A phenylalanine on a loop of the target, an MD-2-related lipid-recognition domain-containing protein from Vespidae, sat amid framework and CDR side chains of the starting nanobody. All structures and outcomes described here were computed rather than measured, so every statement about binding is a prediction.

Target sequence: MLLLLGLCVLRLDLVQSDLQIIIDNIDVEVDEEYFGDCEAQACENDEMIAEFSLDCKLIKTLPIDGTMKAILLGMVNGEPTEPTGIDMEMSMCQLVNDTIIGGPLFNAMKVEPKCPLEPTALQVECYNPPMDNFPDFFPPGEYKFTFDLTHDDAHLFLFEVYLTLY

Starting nanobody, numbered sequentially along the chain: QVQLQESGGGLVQPGGSLRLSCAASGFTFSSYAMYWVRQAPEKGLEWVSTIYKDGSLAYYKDSVKGRFTVSRDNAKNTLYLQMNSLKPEDAAQYYCATILHDGLGFETYRGQGTQVTVSS

Folding the sequences together gives this model.
């Protein structure tokens, strides 16, 4: 009983989100040596939650020395120029071993997380990423999220999400 | 354990100045951007300022530009907010915050806050 009350109190320190996020557009660009048949799209819903579909095939094993970068930028005058402080970089193997965003996504795609990632279908339908930890203090407005997997300065998988935070 | 402890709040007259501090521990402070946010009674959290991990770039809510200055001392694990020309609408509980990255996942932390009161 006291531990449950303590856990409830501790969760008051976590950002809990009534976030209203609309994905306005998604672009995906891939290196055709590694990926085939990639399409991505926003899903409409009545709940103003971020949902997207991805239908993609990995056709060649990803290089173990690839780098993933993820960045969130604020839009000013139609340009993604205002850094938010969300700017992450990790290796491809760190991405595959990620348990917070990567794990739920790989589970939703029914893909065994393995480094290096080998040819497989990469498919989700109207997936809602875990948003429990998304900050609730960013100003309302338009943003661009970029997820960019590179190797030798070439984009293997470039995923760009244009979104509005309410 | 991540800990953020704000200090330096108080009562000030309109036009006055305050300097807030935030002591950070439990994470590599110099690897993360830091934020100031505030909350007035019966209002939601409001973003005030962002400063990059190395202190090279800083951004502000429009209503505080030119009056507030965010800075950091990575050797002391301390974030600062210099607030000048304070207005009644600046009165709020002020929090420092950060977003830590664990792989692709991230988690927001903020302290318990420090109260800024602006009254004549």
């Amino acid at each position: 009983m006291l531990l449950l009350l303590g856990l409830c109190v501790l969760r008051l320190d976590l950002v809990q989100s009534d976030l209203q996020i609309i994905i306005d557009n998604i672009d995906v660009e891939v290196d055709e040596e590694y990926f085939g048949d990639c399409e991505a799209q926003a899903c409409e819903n009545d709940e103003m939650i971020a949902e997207f579909s991805l239908d993609c095939k990995l056709i060649k094993t990803l290089p173990i020395d690839g780098t993933m970068k993820a960045i969130l930028l604020g839009m000013v005058n139609g340009e993604p120029t205002e850094p938010t402080g969300i700017d992450m970089e990790m290796s491809m193997c760190q991405l595959v071993n990620d348990t917070i965003i990567g794990g739920p996504l790989f589970n939703a795609m029914k893909v065994e997380p393995k480094c290096p990632l080998e040819p497989t279908a990469l498919q989700v339908e109207c997936y809602n990423p875990p948003m429990d930890n998304f900050p609730d203090f960013f100003p309302p407005g338009e943003y661009k999220f970029t997820f960019d997997l590179t190797h030798d300065d070439a984009h293997l998988f470039l995923f760009e999400v244009y979104l509005t935070l309410y | 354990q991540v800990q953020l402890q704000e200090s330096g709040g108080g009562l000030v007259q309109p036009g006055g100045s305050l300097r807030l501090s935030c002591a950070a521990s439990g994470f590599t402070f110099s690897s993360y951007a830091m934020y100031w946010v505030r909350q007035a009674p019966e209002k939601g959290l409001e973003w005030v300022s962002t400063i990059y991990k190395d202190g090279s770039l800083a951004y502000y809510k429009d209503s505080v530009k030119g009056r507030f200055t965010v800075s950091r001392d990575n050797a002391k694990n301390t974030l600062y907010l210099q607030m000048n020309s304070l207005k009644p609408e600046d009165a709020a509980q002020y929090y420092c915050a950060t977003i830590l990255h664990d792989g692709l996942g991230f988690e927001t932390y903020r302290g318990q806050g420090t109260q800024v009161t602006v009254s004549s």

That phenylalanine, Phe137, was surrounded by the binder's Tyr35, Val37, Trp47, Ala97, Ile99 and Thr108. CDR2 lay against the target's Glu82 and Pro83, while Leu104 of CDR3 reached a hydrophobic patch that included the target's Met90, Leu95 and Ile101. Each step was made on the best design so far, called the reference, and compared with it.

Step 1 combined Asp102Asn and Phe106Met in CDR3, and predicted binding stayed about the same. Asp102 had only grazed the target's Asp98, and the asparagine found no lasting partner. Phe106 had rested on the target's Asn133, Phe134 and Pro135, whereas methionine lay against Ile86 and Met88. The binder's Thr108 also lost contact with the target's Phe137. One set of largely nonpolar contacts may simply have replaced another, and neither change was kept.

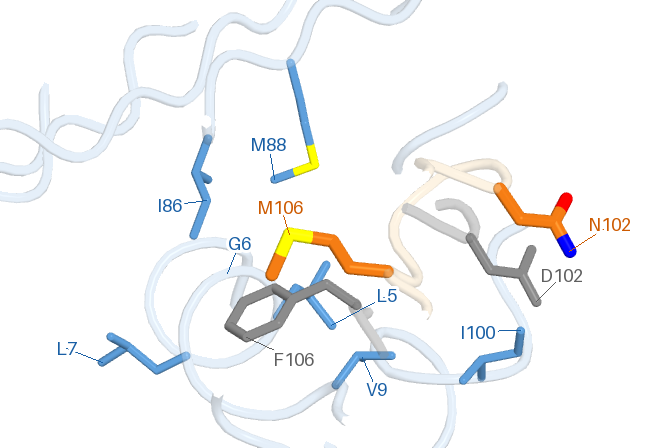
Phe106Met and Asp102Asn, with old side chains in gray, new ones in orange and target residues, including Ile86, Met88 and Ile100, in blue. Only one of the repeated predictions is pictured each time, with dashes for its possible hydrogen bonds; the text counts only contacts that most of the models share.

Step 2, Tyr35Gln in CDR1, was predicted to weaken binding greatly. The tyrosine had formed a hydrogen bond to the backbone of the target's Thr84 and packed against Thr84, Phe137 and Phe138. With glutamine, the nanobody could not be placed reliably on the target. Glutamine can form hydrogen bonds too, but it probably lacked the reach and the flat ring needed to join these two loops. Tyr35 stayed.

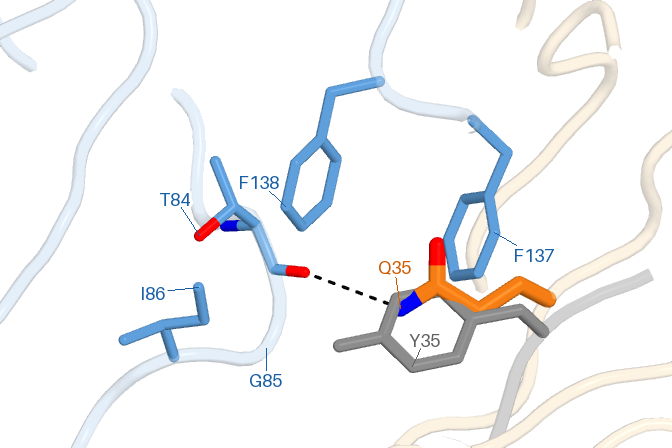
Tyr35Gln beside the target's Thr84, Gly85, Ile86, Phe137 and Phe138.

Step 3 paired Ala33Tyr in CDR1 with Gly105Leu in CDR3, and the modelled interaction got much stronger. Ala33 had scarcely reached the target's Gly85, while tyrosine covered both Pro83 and Gly85. Gly105 had only skimmed the target, while leucine settled against its Ile100, Ile101 and Asn133. Nearby, the binder's Phe106 took over from Ile99 in contacting the target's Ile86, and the binder's Leu104 lost a backbone hydrogen bond to the target's Asp98. Larger side chains plausibly filled space left open by small ones, though the gain could not be assigned to either change alone. The design carrying both became the reference.

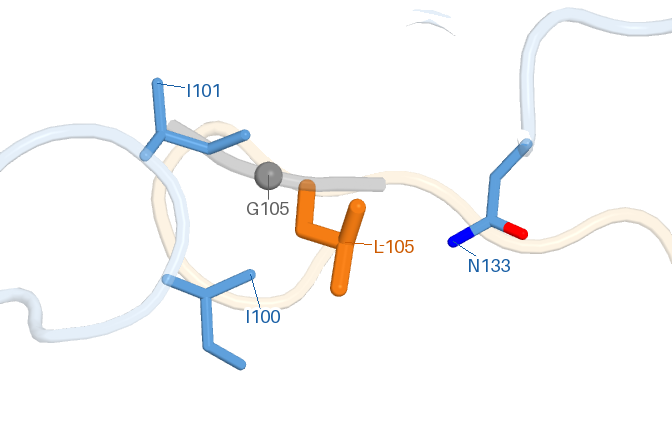
Gly105Leu with the target's Ile100, Ile101 and Asn133.

In step 4, Tyr33Phe was expected to enhance affinity. The ring kept its contacts with the target's Pro83 and Gly85 and added Thr84. Since only a hydroxyl group was removed, the ring may have sat more closely on this stretch, or avoided the cost of partly burying a polar group. Phe33 was carried forward.

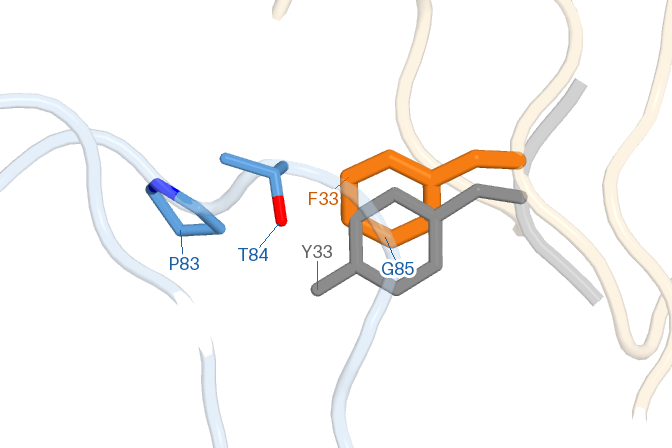
Tyr33Phe alongside the target's Pro83, Thr84 and Gly85.

Step 5, Leu104Phe in CDR3, left predicted binding essentially unchanged. Leucine had contacted the target's Met90, Leu95 and Ile101, and phenylalanine extended this to Met88 and Phe147. Meanwhile the binder's framework residue Leu45 lost a contact with the target's Phe137. The patch appeared to accept either hydrophobic side chain without rewarding the extra bulk, and the reference kept Leu104.

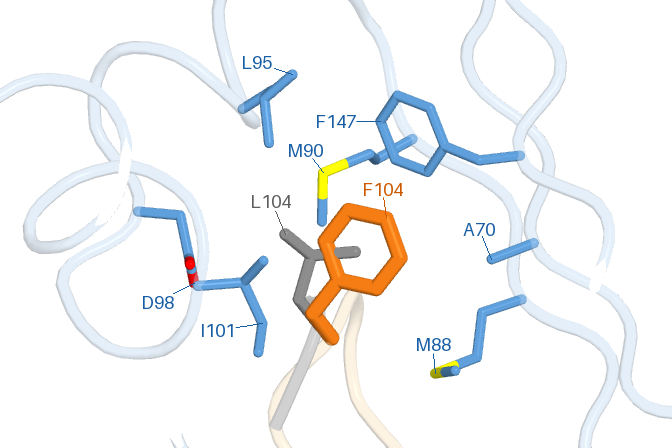
Leu104Phe among target residues including Met88, Met90, Leu95, Ile101 and Phe147.

Step 6, Phe33Pro, was strongly disfavored by the calculation. Phenylalanine had lain along the target's Pro83, Thr84 and Gly85, but the proline variant gave no dependable model of the complex. Proline offers no broad aromatic face and restricts the backbone, so lost packing, a distorted CDR1 or both could have been responsible. The change was dropped.

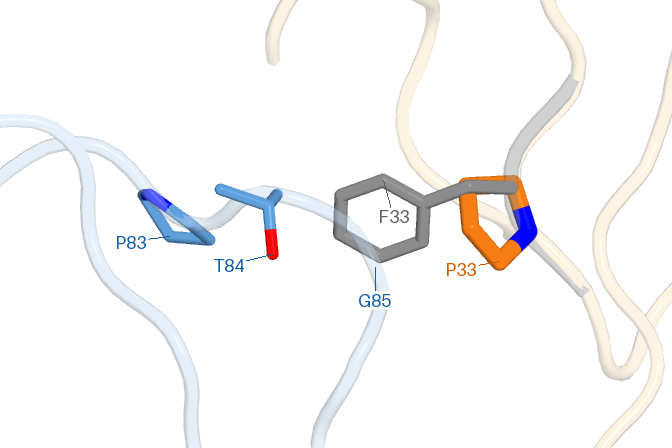
Phe33Pro laid onto the earlier design's pose, with the target's Pro83, Thr84 and Gly85.

With Phe33Leu in step 7, predicted binding was much weaker. Leucine still touched the target's Pro83 but no longer Thr84 or Gly85. Elsewhere, the binder's Tyr35, Leu45 and Phe106 lost contact with the target's Phe138, Phe137 and Met88, respectively. Hydrophobicity alone seemed insufficient here: a flat ring can lie along the exposed backbone around a glycine in a way that a branched side chain cannot easily copy. Phe33 remained.

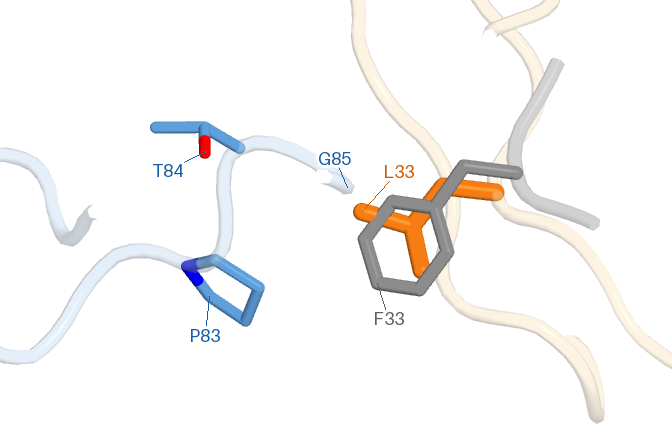
Phe33Leu next to the target's Pro83, Thr84 and Gly85.

Step 8, Tyr35Leu, was expected to reduce affinity sharply. Leucine could not supply the tyrosine's hydrogen bond to the target's Thr84 backbone or its aromatic packing with Phe137 and Phe138, and no trustworthy bound arrangement emerged. Taken with the glutamine result, this suggested that neither a polar nor an aliphatic side chain was enough, although it did not separate the value of the ring from that of the hydroxyl. Tyr35 was retained.

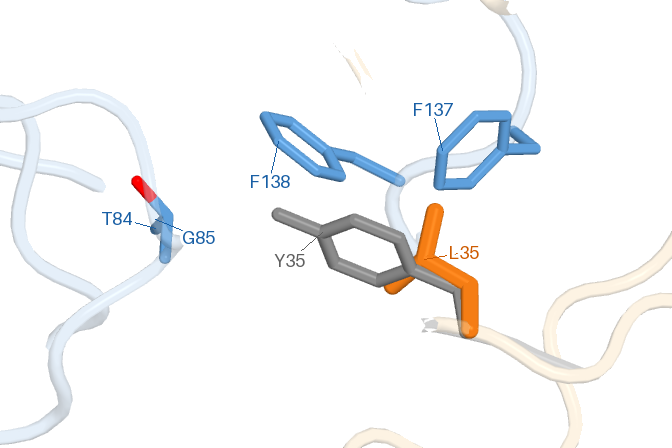
Tyr35Leu laid onto the earlier design's pose, with the target's Thr84, Gly85, Phe137 and Phe138.

Step 9 introduced Gly103Asn in CDR3, and the modelled interaction held about steady. Glycine had just brushed the target's Met88 and Met90, whereas asparagine packed against Met90 and formed a hydrogen bond to Gln94. A new hydrogen bond often gains little because it replaces bonds to water, which may have been the case here. The change was not adopted.

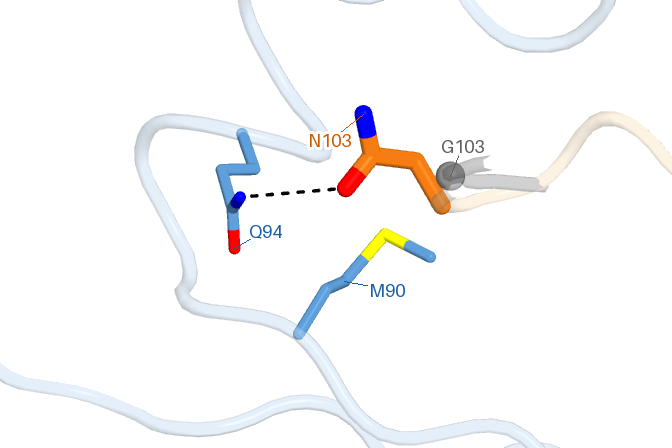
Gly103Asn with the target's Met90 and Gln94.

Step 10, Phe106Leu in CDR3, was predicted to strengthen binding. In the reference, phenylalanine lay against the target's Ile86 and Met88. Leucine held both and also reached Pro135, although the binder's Leu45 lost its contact with the target's Phe137. A compact, branched side chain may have fitted better between these two stretches of the target. Methionine had not bridged them in step 1, though it was tried in a different background and with a second change. Leu106 entered the reference.

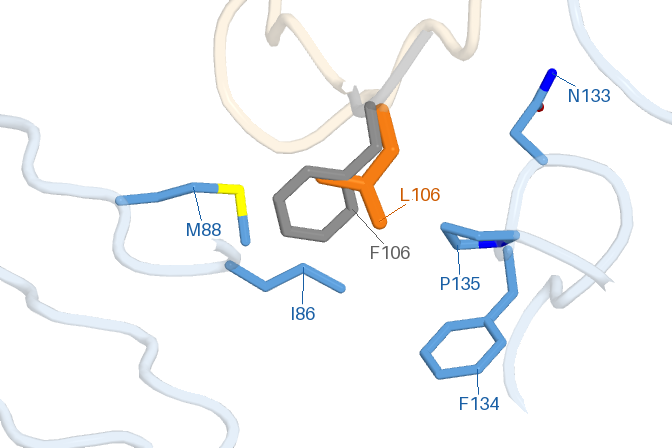
Phe106Leu amid the target's Ile86, Met88, Asn133, Phe134 and Pro135.

In step 11, Leu57Asp in CDR2 was neither favored nor disfavored by the calculation. Neither side chain made a persistent contact with the target, which probably explained why swapping a hydrophobic group for a charge mattered so little. The reference stayed as it was.

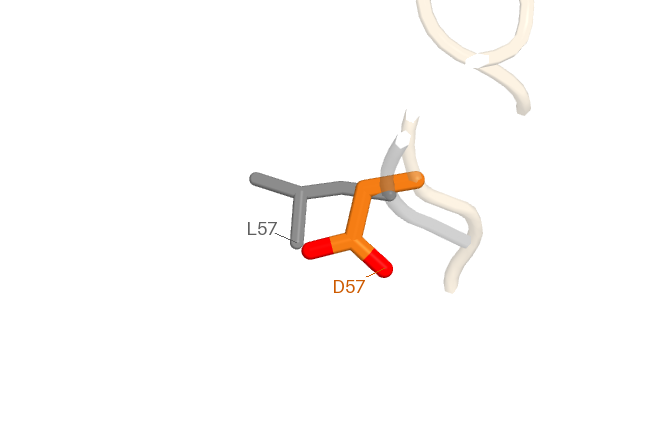
Leu57Asp, with no target residue near enough to be drawn.

Step 12 combined Thr28Asp in CDR1 with Ile99Phe in CDR3, and the modelled interaction got weaker. Position 28 had no stable contact with the target before or after. Ile99 had packed against the target's Pro135, Phe137 and Phe138, and phenylalanine kept these while adding Gly85 and Ile86. The contacts alone did not explain the decline. The larger ring may have crowded an already filled space, but an effect of the new charge could not be excluded. Both changes were discarded.

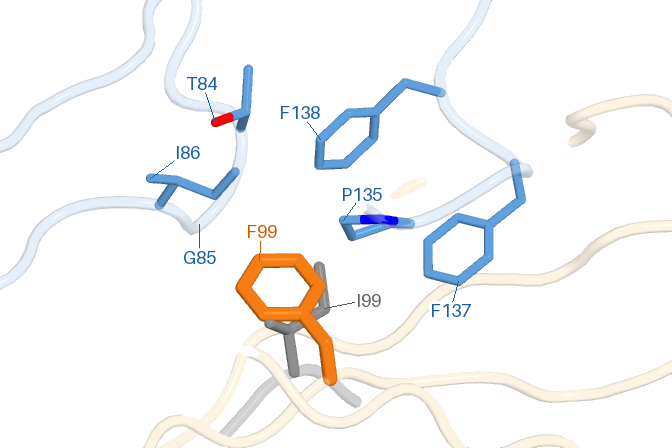
Ile99Phe with the target's Thr84, Gly85, Ile86, Pro135, Phe137 and Phe138.

Step 13, Asp102Phe in CDR3, made little difference to expected affinity. Neither aspartate nor phenylalanine engaged the target consistently. The binder's Leu104 gained a contact with the target's Asp98, while its Leu106 lost the one with the target's Pro135. A large hydrophobic group apparently offered nothing without a surface to rest on, and Asp102 was kept.

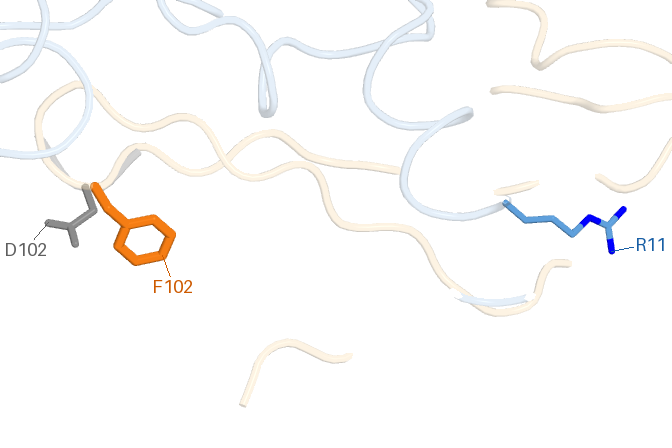
Asp102Phe shown with the target's Arg11.

After Tyr109Phe in step 14, predicted binding was about the same. This CDR3 position formed no sustained contact with the target with either ring. The same removal of a hydroxyl had been favored at position 33, presumably because that ring lay directly on the target. Tyr109 stayed in the reference.

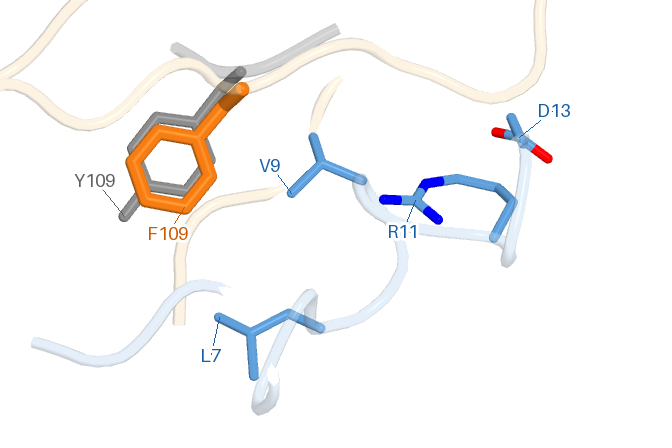
Tyr109Phe shown with the target's Leu7, Val9, Arg11 and Asp13.

Step 15, Phe33Gly, was predicted to weaken binding by a large margin. Without a side chain, position 33 lost its hold on the target's Pro83, Thr84 and Gly85, and the binder's Leu106 also parted from the target's Pro135. Glycine may have loosened CDR1 as well, but together with the proline and leucine results, the simplest reading was that this position needed an aromatic ring. Phe33 was kept.

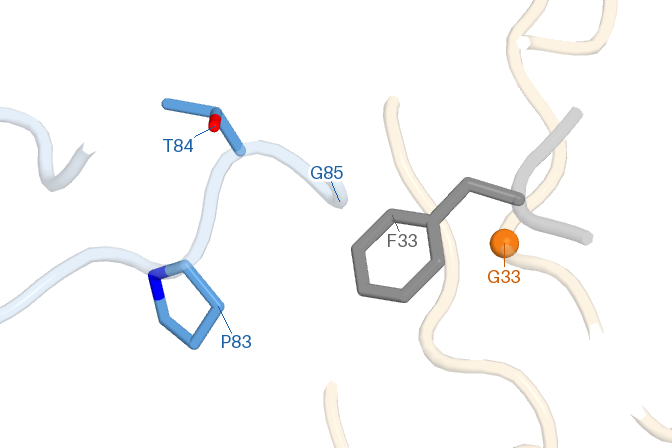
Phe33Gly beside the target's Pro83, Thr84 and Gly85.

The best design overall was the one from step 10. It differed from the start by Ala33Phe, Gly105Leu and Phe106Leu, its predicted binding was much stronger, and its interface was modelled with confidence.

Final sequence: QVQLQESGGGLVQPGGSLRLSCAASGFTFSSYFMYWVRQAPEKGLEWVSTIYKDGSLAYYKDSVKGRFTVSRDNAKNTLYLQMNSLKPEDAAQYYCATILHDGLLLETYRGQGTQVTVSS

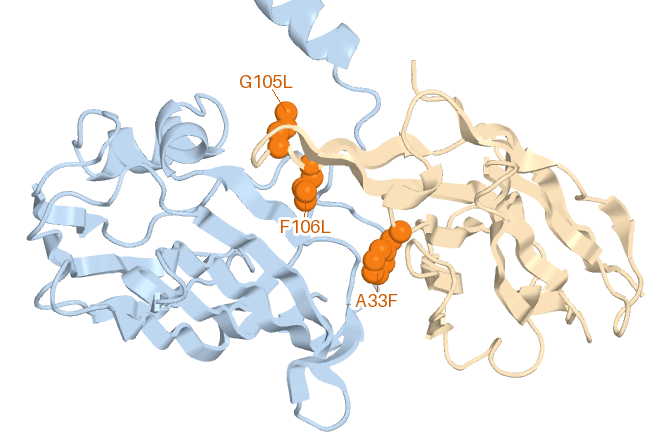
The whole final complex, with the target in pale blue, the binder in pale orange and the side chains that differ from the start as orange spheres.

Overall, the predictions favored a largely hydrophobic binder surface with aromatic residues in CDR1. Position 33 did best as phenylalanine, lying along the target's Pro83 to Gly85, and position 35 as tyrosine, linking the target's Thr84 backbone to Phe137 and Phe138. The binder's Val37, Trp47, Ala97, Ile99 and Thr108 completed the enclosure of Phe137, though none was changed on its own. In CDR3, the favored design placed leucines at 104, 105 and 106: the first on the target's Met90, Leu95 and Ile101, where phenylalanine served about equally well; the second on Ile100 and Asn133, though it was introduced only as part of a pair; and the third spanning Ile86, Met88 and Pro135.

The predictions argued most strongly against giving up the ring at 33 or the tyrosine at 35, and less conclusively against enlarging Ile99. The changes tried at binder positions 57, 102, 103 and 109 brought no expected gain in affinity, and extra contacts alone did not ensure one.